Nanobody substitutions against MtbC1

The target is the methanogenic corrinoid protein MtbC1.

Target sequence: MRKLYEELFSALKEHDKEKAVKLAMNALENRVVDVITLYEELLTPILNSVIEEFQDEDMLIWEEHVRSEIVLCIIENAYLYILKEREQRGVNKEEEVIVLCPKFEDHIIGAKMAADIFTIAGYETIFIGSNTPWNTVIKAIEVKKPKIVCISVTNFYNIVETKNTIENIKKNFNYDIKFILSGYAFRNSDNLYKEIGGDIYIKDLKDIFLLG

Starting nanobody, numbered sequentially along the chain: QVQLVESGGGSVQAGGSLRLSCAASGKLFDVRVLGWFRQAPGKEREGVAALGYYSGVTYYADSVKGRFTVSLDNAKNTVYLQMNSLKPEDTALYYCAAALRGNLGNLEPEDFDYWGQGTQVTVSA

Co-folded model of the target and the binder:
Amino acid sequence: MRKLYEELFSALKEHDKEKAVKLAMNALENRVVDVITLYEELLTPILNSVIEEFQDEDMLIWEEHVRSEIVLCIIENAYLYILKEREQRGVNKEEEVIVLCPKFEDHIIGAKMAADIFTIAGYETIFIGSNTPWNTVIKAIEVKKPKIVCISVTNFYNIVETKNTIENIKKNFNYDIKFILSGYAFRNSDNLYKEIGGDIYIKDLKDIFLLG
Amino acid sequence: QVQLVESGGGSVQAGGSLRLSCAASGKLFDVRVLGWFRQAPGKEREGVAALGYYSGVTYYADSVKGRFTVSLDNAKNTVYLQMNSLKPEDTALYYCAAALRGNLGNLEPEDFDYWGQGTQVTVSA
Repeated sequence: MRKLYEELFSALKEHDKEKAVKLAMNALENRVVDVITLYEELLTPILNSVIEEFQDEDMLIWEEHVRSEIVLCIIENAYLYILKEREQRGVNKEEEVIVLCPKFEDHIIGAKMAADIFTIAGYETIFIGSNTPWNTVIKAIEVKKPKIVCISVTNFYNIVETKNTIENIKKNFNYDIKFILSGYAFRNSDNLYKEIGGDIYIKDLKDIFLLG
Repeated sequence: QVQLVESGGGSVQAGGSLRLSCAASGKLFDVRVLGWFRQAPGKEREGVAALGYYSGVTYYADSVKGRFTVSLDNAKNTVYLQMNSLKPEDTALYYCAAALRGNLGNLEPEDFDYWGQGTQVTVSA
């Protein structure tokens, strides 16, 4: 694990997409790690470390963007392993989940990871994506009628738009929708998710396996 | 604060089968990997098999692939090691172990945080 972490970190620092993808896929293929371990113990901490590497804001921004694009490629290449893990677990929740980031939230990785773990856990998962206005979410709910809406929020600024999204969903629908909140914006408060209308806070991806 | 208790060891002739059990209790939410290790007299402890606690993904040492199967009963919090086609070389004290980190394919004893007391398996020629 430490050796894989260091090799993956080095590949991302070097912007070596081919090496990073091969390392991650070989680790999944050889069962060195499973998907949740790749996400929680390798990809997430390596990406989060970029904040500590650079004091220059422009250096930080472009480095984070490049590494994030490589990590997204790794996540997309993991898709067949996600399906294999779902099949191996054999759990079918028979519940639809919509996963999204609110308007103004461009950080998609946390939401995509959550969607993948919902999939492994046996949910029928629809990942809308980032930067989703609340009126767009309303239309998706009209069509899919999910019982669970998961909103991933990275920037603290976007708590306001998240609250607005939840309020408008509750205003437009009478059936019970469970609001699951996740993301870096909630890291400093145990109660913020409740204050904006959420029902459940996911601190770690493993929490998804414990939902029921 | 994870407790592990092995059972099911015993003596068997070569070609036979045994099923080991490991009852896990305590703060299992923090566990990422459940594993089986073994130690023959005069040898170092070696990894046998591992299972991702949340994913169910399994890993096996080359020496036991195709003969041993690890599984988890979540309702009983019990991990099993089904050992088929046993060989005299499989004779060892078998340990159940739990790790708080998700190393499946790295079966190093130092990566595991909690250990059982072991159960003896003896395979006669």

All structures and binding changes here come from computational prediction, not from experiments.

The first candidate combines F29L in CDR1 with Y59R in CDR2, and predicted affinity is about unchanged. The smaller L29 still touches target L210 but loses K206. R59 trades contact with target R31 for a hydrogen bond to the N30 backbone. Elsewhere, binder R32 loses its salt bridge to E41 and moves clear of the like-charged K206, and binder G105 loses a backbone bond to R31. These gains and losses may cancel. The starting design stays.

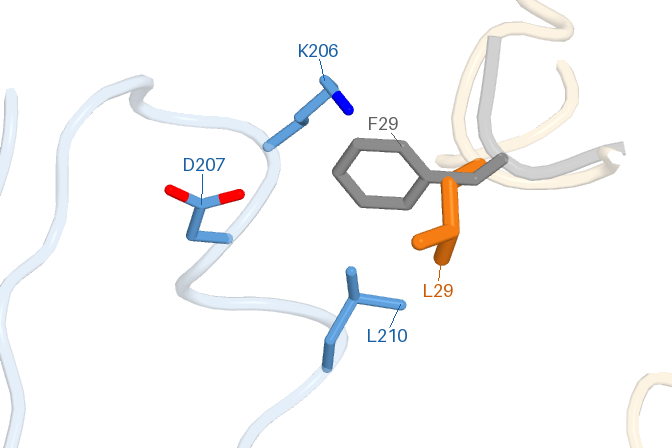
F29L beside target K206, D207 and L210, with the old side chain gray, the new one orange and target residues blue. Each close-up shows one of several predicted models, with close polar atoms joined by dashes; the text goes by what most predictions agree on, which may be fewer bonds.

With V57Y in CDR2 and L104F in CDR3, predicted affinity falls sharply, and the model cannot place the binder reliably. V57 sat against target R31, D34 and E85, while L104 lay against V33 and D34 and bonded backbone to backbone with V32. Either aromatic ring could be too bulky for its site.

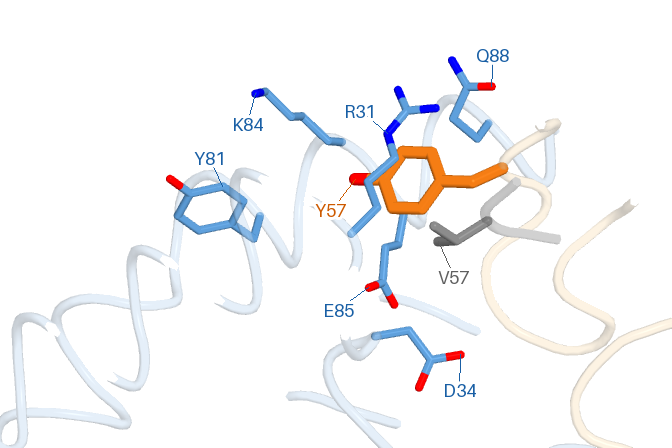
V57Y near target R31, D34, E85 and Q88.

Next come R32K in CDR1 and Y54F in CDR2. Predicted affinity falls. K32 keeps the salt bridges to target E40 and E41, and F54 keeps the backbone bond to R89 and the packing against K206 and F209. The contacts do not explain the loss, and it cannot be assigned to either substitution.

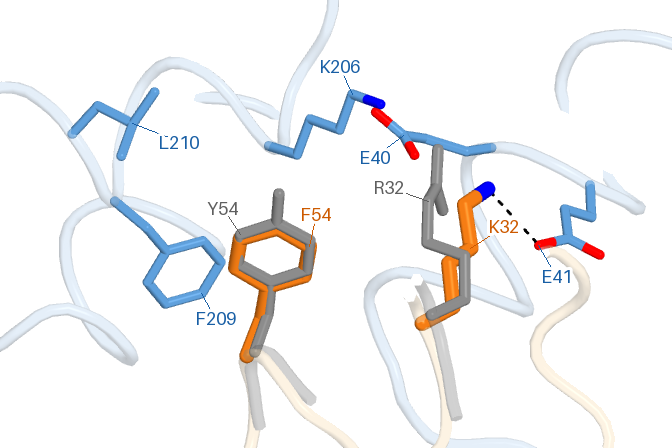
R32K and Y54F with target E40, E41, K206 and F209.

Y54R alone brings a large fall in predicted affinity, leaving no dependable binding mode. The tyrosine ring rested on target K206 and F209. Arginine probably replaces that flat packing surface poorly, and it brings positive charge toward a lysine.

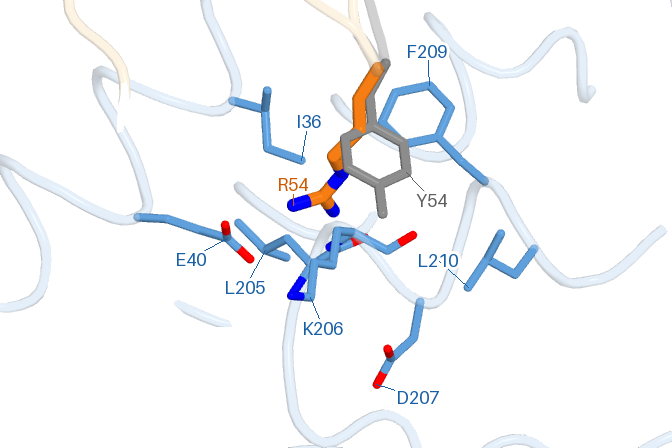
Y54R laid onto the earlier design's pose, near target E40, K206, F209 and L210.

R101S, in CDR3, leaves predicted affinity level. The arginine only grazed target E41, and serine hydrogen-bonds to it. The new bond brings no evident gain, so the starting design remains the best so far.

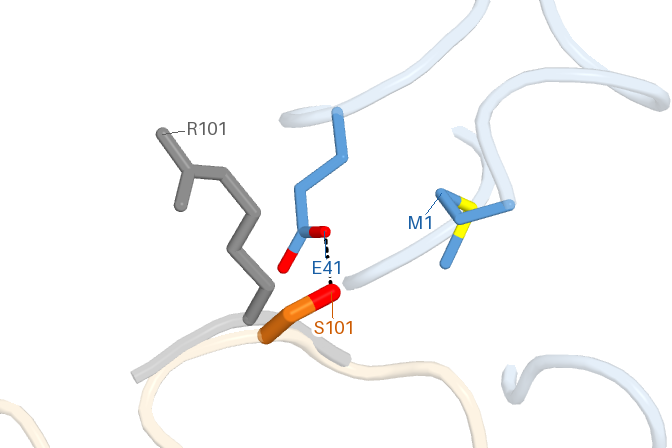
R101S with target M1 and E41.

Predicted affinity drops steeply for L104N with G105S, and the placement of the binder becomes uncertain. These CDR3 residues made backbone bonds to target V32, with G105 also bonding to R31. Asparagine gives up leucine's nonpolar surface, and serine may disturb a turn that suits glycine. Either could unseat the loop.

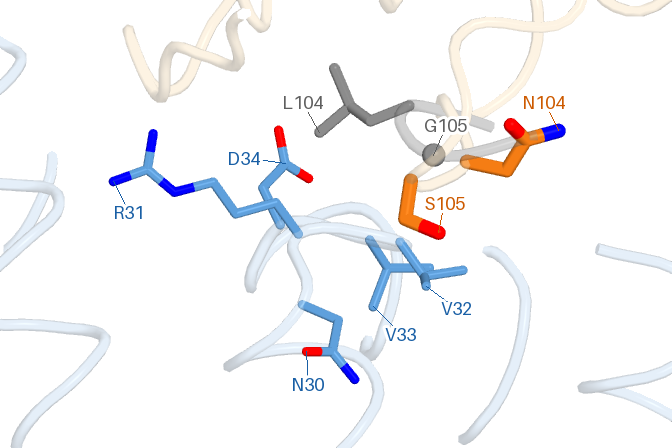
L104N and G105S along target R31, V32, V33 and D34.

N103Y, in CDR3, raises predicted affinity. Asparagine touched only target M1. Tyrosine keeps that contact, hydrogen-bonds to the M1 backbone and reaches V33, while binder G102 gains a backbone bond to T37. The longer side chain seems to seat the loop more fully. This becomes the best design so far.

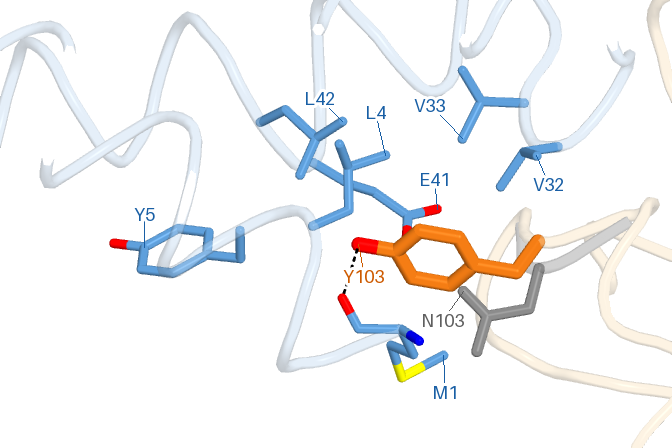
N103Y among target M1, L4, V33 and L42.

Adding G56R and Y59F in CDR2 makes predicted affinity rise again. G56 had no consistent contact, whereas R56 lies against target R89, despite their shared positive charge. Position 59 only brushes N30 and R31 with either ring. Binder R101 also gains a salt bridge to E41. The added contacts may explain the rise, though neither substitution is tested alone. Both are carried forward.

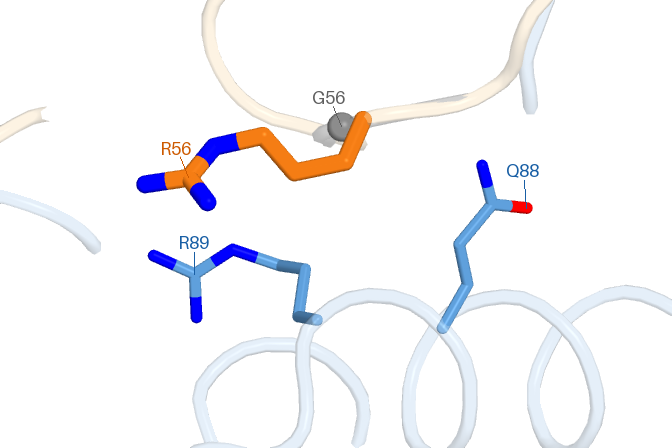
G56R beside target Q88 and R89.

R32D with V57Y sends predicted affinity far below the best design so far, with no trustworthy placement. Binder R32 formed a salt bridge with target E40, which aspartate would be expected to repel. Tyrosine may also crowd the site of V57 between target R31, D34 and E85.

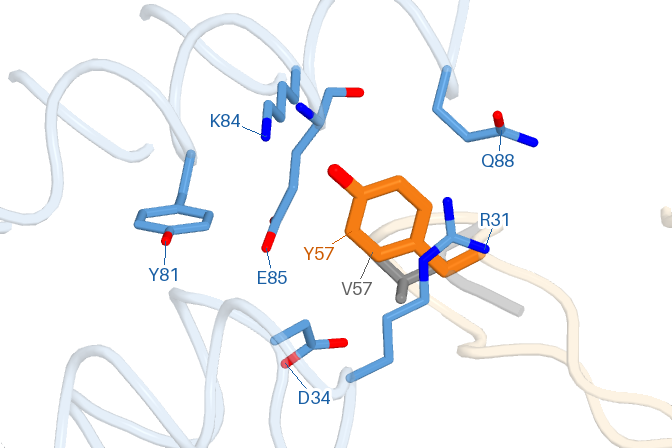
V57Y with target R31, D34, Y81 and E85.

The single substitution L104V causes a large fall in predicted affinity. Valine keeps the backbone bond to target V32 but loses contact with V33 and D34, and a new bond from the binder F29 backbone to K206 does not compensate. Leucine's reach appears to matter. Since the variants with phenylalanine and asparagine also fared badly, its shape and nonpolar character may matter too.

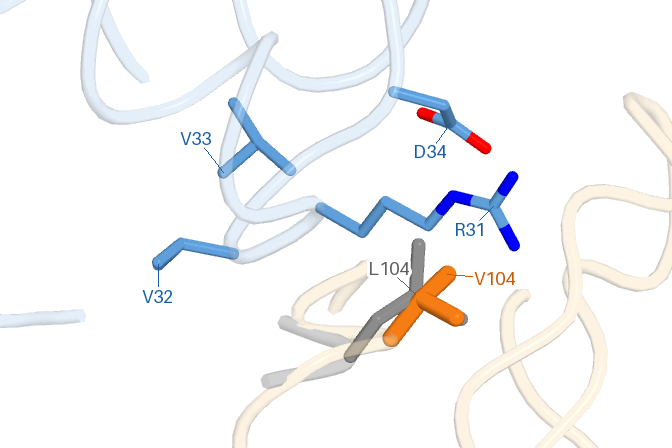
L104V against target R31, V32, V33 and D34.

For R56K, predicted affinity holds steady. K56 still lies against target R89, avoids the close approach of like charges and makes a backbone hydrogen bond with Q88. Either long side chain seems able to supply the contact, and R56 is retained.

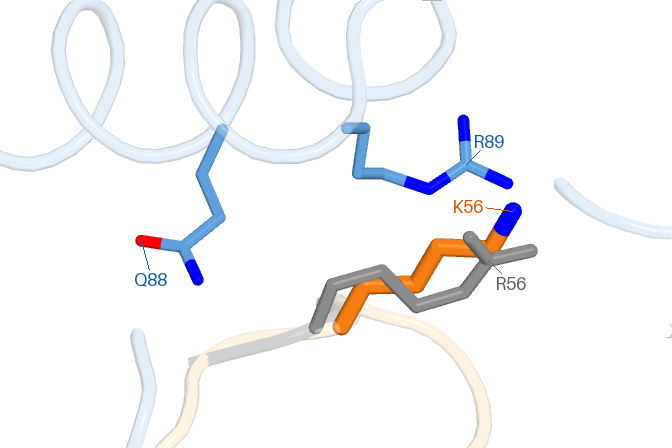
R56K next to target Q88 and R89.

R101F lowers predicted affinity. The salt bridge to target E41 gives way to simple packing. Binder Y103 gains contact with V32, but binder T58 loses a hydrogen bond to R31 and G105 loses its backbone bond to V32. Serine was tolerated here earlier, so the likely problem is a bulky ring with no polar group to offer E41, more than the missing charge.

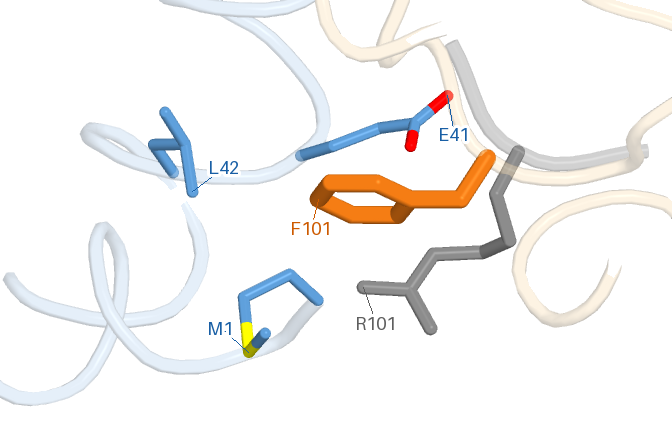
R101F near target M1, E41 and L42.

F29W with F59Y makes no appreciable difference to predicted affinity. W29 exchanges packing against target K206 and L210 for a backbone bond to K206, and binder Y54 picks up the L210 contact. Position 59 remains at the fringe of N30 and R31. Neither substitution is kept.

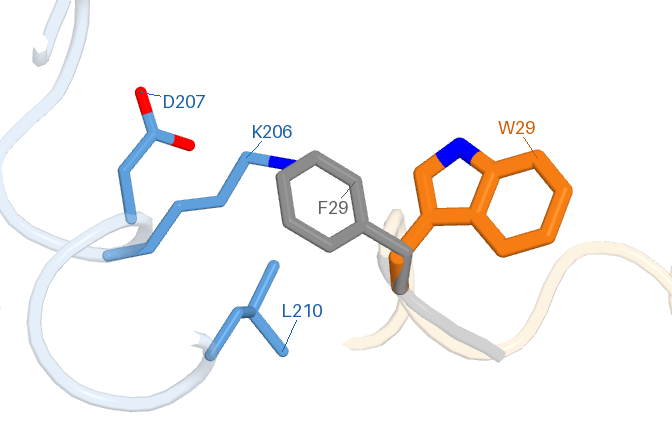
F29W beside target K206, D207 and L210.

Pairing R32K with V57Y produces a large fall in predicted affinity. K32 forms salt bridges with both target E40 and E41. Y57 keeps R31 and E85 but swaps D34 for Q88. Binder T58 loses both hydrogen bonds to R31, and G105 loses its bond to V32. The ring plausibly pushes these neighbors off the target. All three candidates carrying V57Y fare much worse, though each has a second substitution that may contribute.

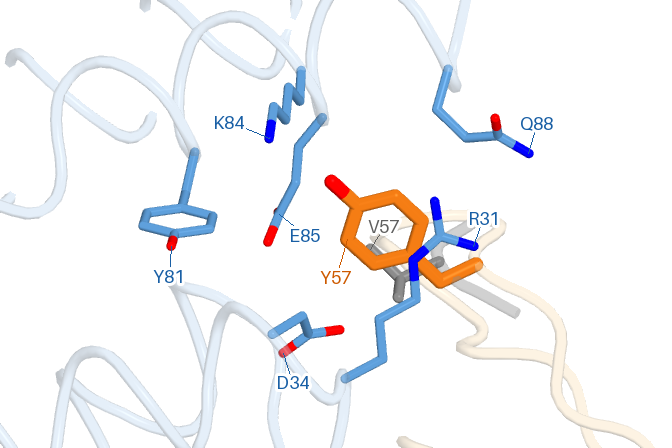
V57Y among target R31, D34, E85 and Q88.

Y103Q leaves predicted affinity much the same. In the best design so far, tyrosine touches target M1, V33 and L42. Glutamine keeps only M1 but hydrogen-bonds to its backbone. A ring is apparently not essential, and reaching farther than asparagine may be enough. Y103 stays.

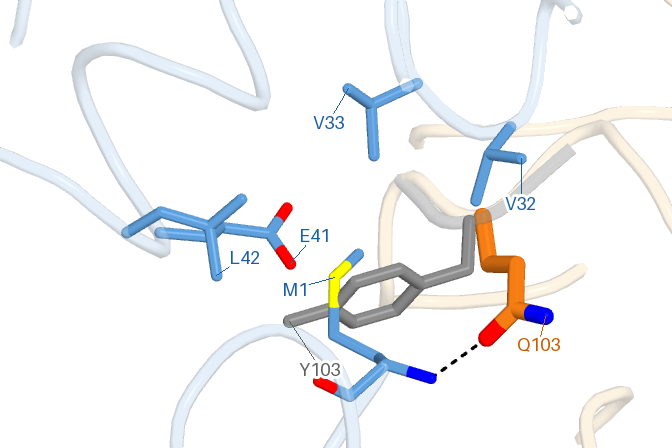
Y103Q with target M1, V33 and L42.

With G102P in CDR3, predicted affinity falls a long way and the model finds no convincing complex. The glycine backbone bonded to target T37 and E41. Proline has no backbone NH to donate and restricts the loop's shape, so it probably breaks this arrangement.

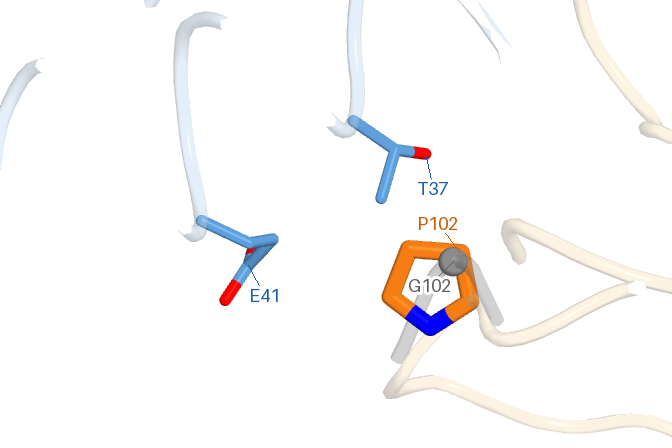
G102P facing target T37 and E41.

F29Q together with R101S makes predicted affinity rise. Q29 only skims target K206 and L210, where phenylalanine packed, and S101 replaces the salt bridge to E41 with a hydrogen bond. Binder R32 no longer has its charge close to K206, which may help, though the contacts give no clear explanation. R101S alone was neutral in the starting design, but the background has since changed, so neither substitution can take the credit. Both are kept.

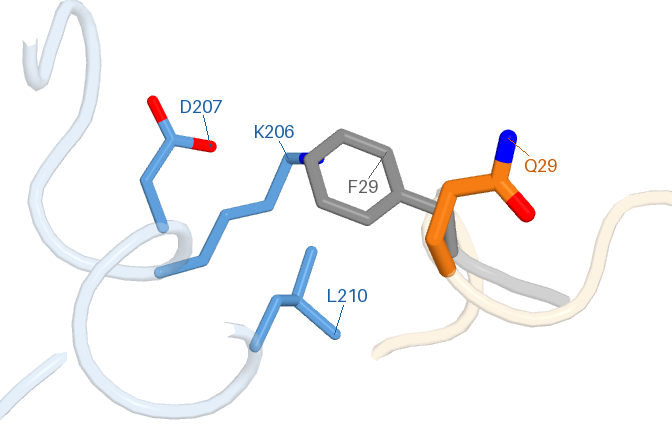
F29Q near target K206, D207 and L210.

This candidate is the best overall. It carries F29Q, G56R, Y59F, R101S and N103Y, has a confidently modelled interface, and is predicted to bind far better than the starting design.

Final sequence: QVQLVESGGGSVQAGGSLRLSCAASGKLQDVRVLGWFRQAPGKEREGVAALGYYSRVTFYADSVKGRFTVSLDNAKNTVYLQMNSLKPEDTALYYCAAALSGYLGNLEPEDFDYWGQGTQVTVSA

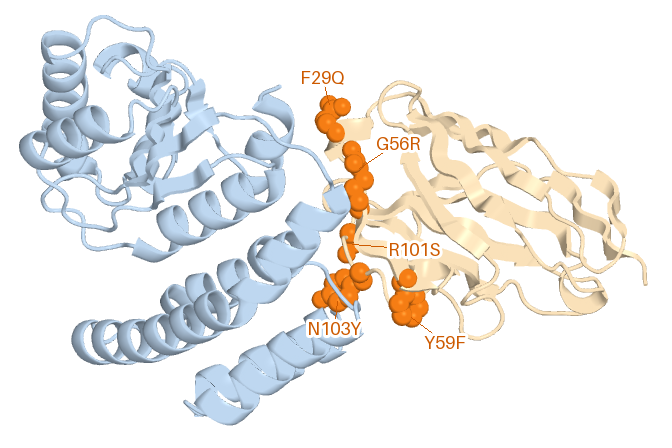
The whole final complex, with the target pale blue, the binder pale orange and side chains that differ from the start as orange spheres.

The predictions favor a binder whose CDR3 backbone lies close against target R31, V32, T37 and E41. That means glycine at binder 102 and 105, and leucine at 104 to bond with V32 and reach D34. Position 103 suits tyrosine, which finally rests on target R2, L4 and V33, or glutamine. Position 101 suits a polar partner for E41, either serine or arginine.

In CDR2, the favored binder has Y54 against target K206, F209 and L210, S55 bonded to D34, and a long side chain at 56 along R89. A compact V57 sits beside T58, which holds target R31. In CDR1, binder D30 pairs with target K206, and binder R32 with target E40. Positions 29 and 59 appear tolerant.

The predictions argue most directly against arginine at binder 54, phenylalanine at 101, proline at 102 and valine at 104. On evidence from paired substitutions only, they also disfavor tyrosine at 57, aspartate or lysine at 32, phenylalanine at 54, phenylalanine or asparagine at 104, and serine at 105.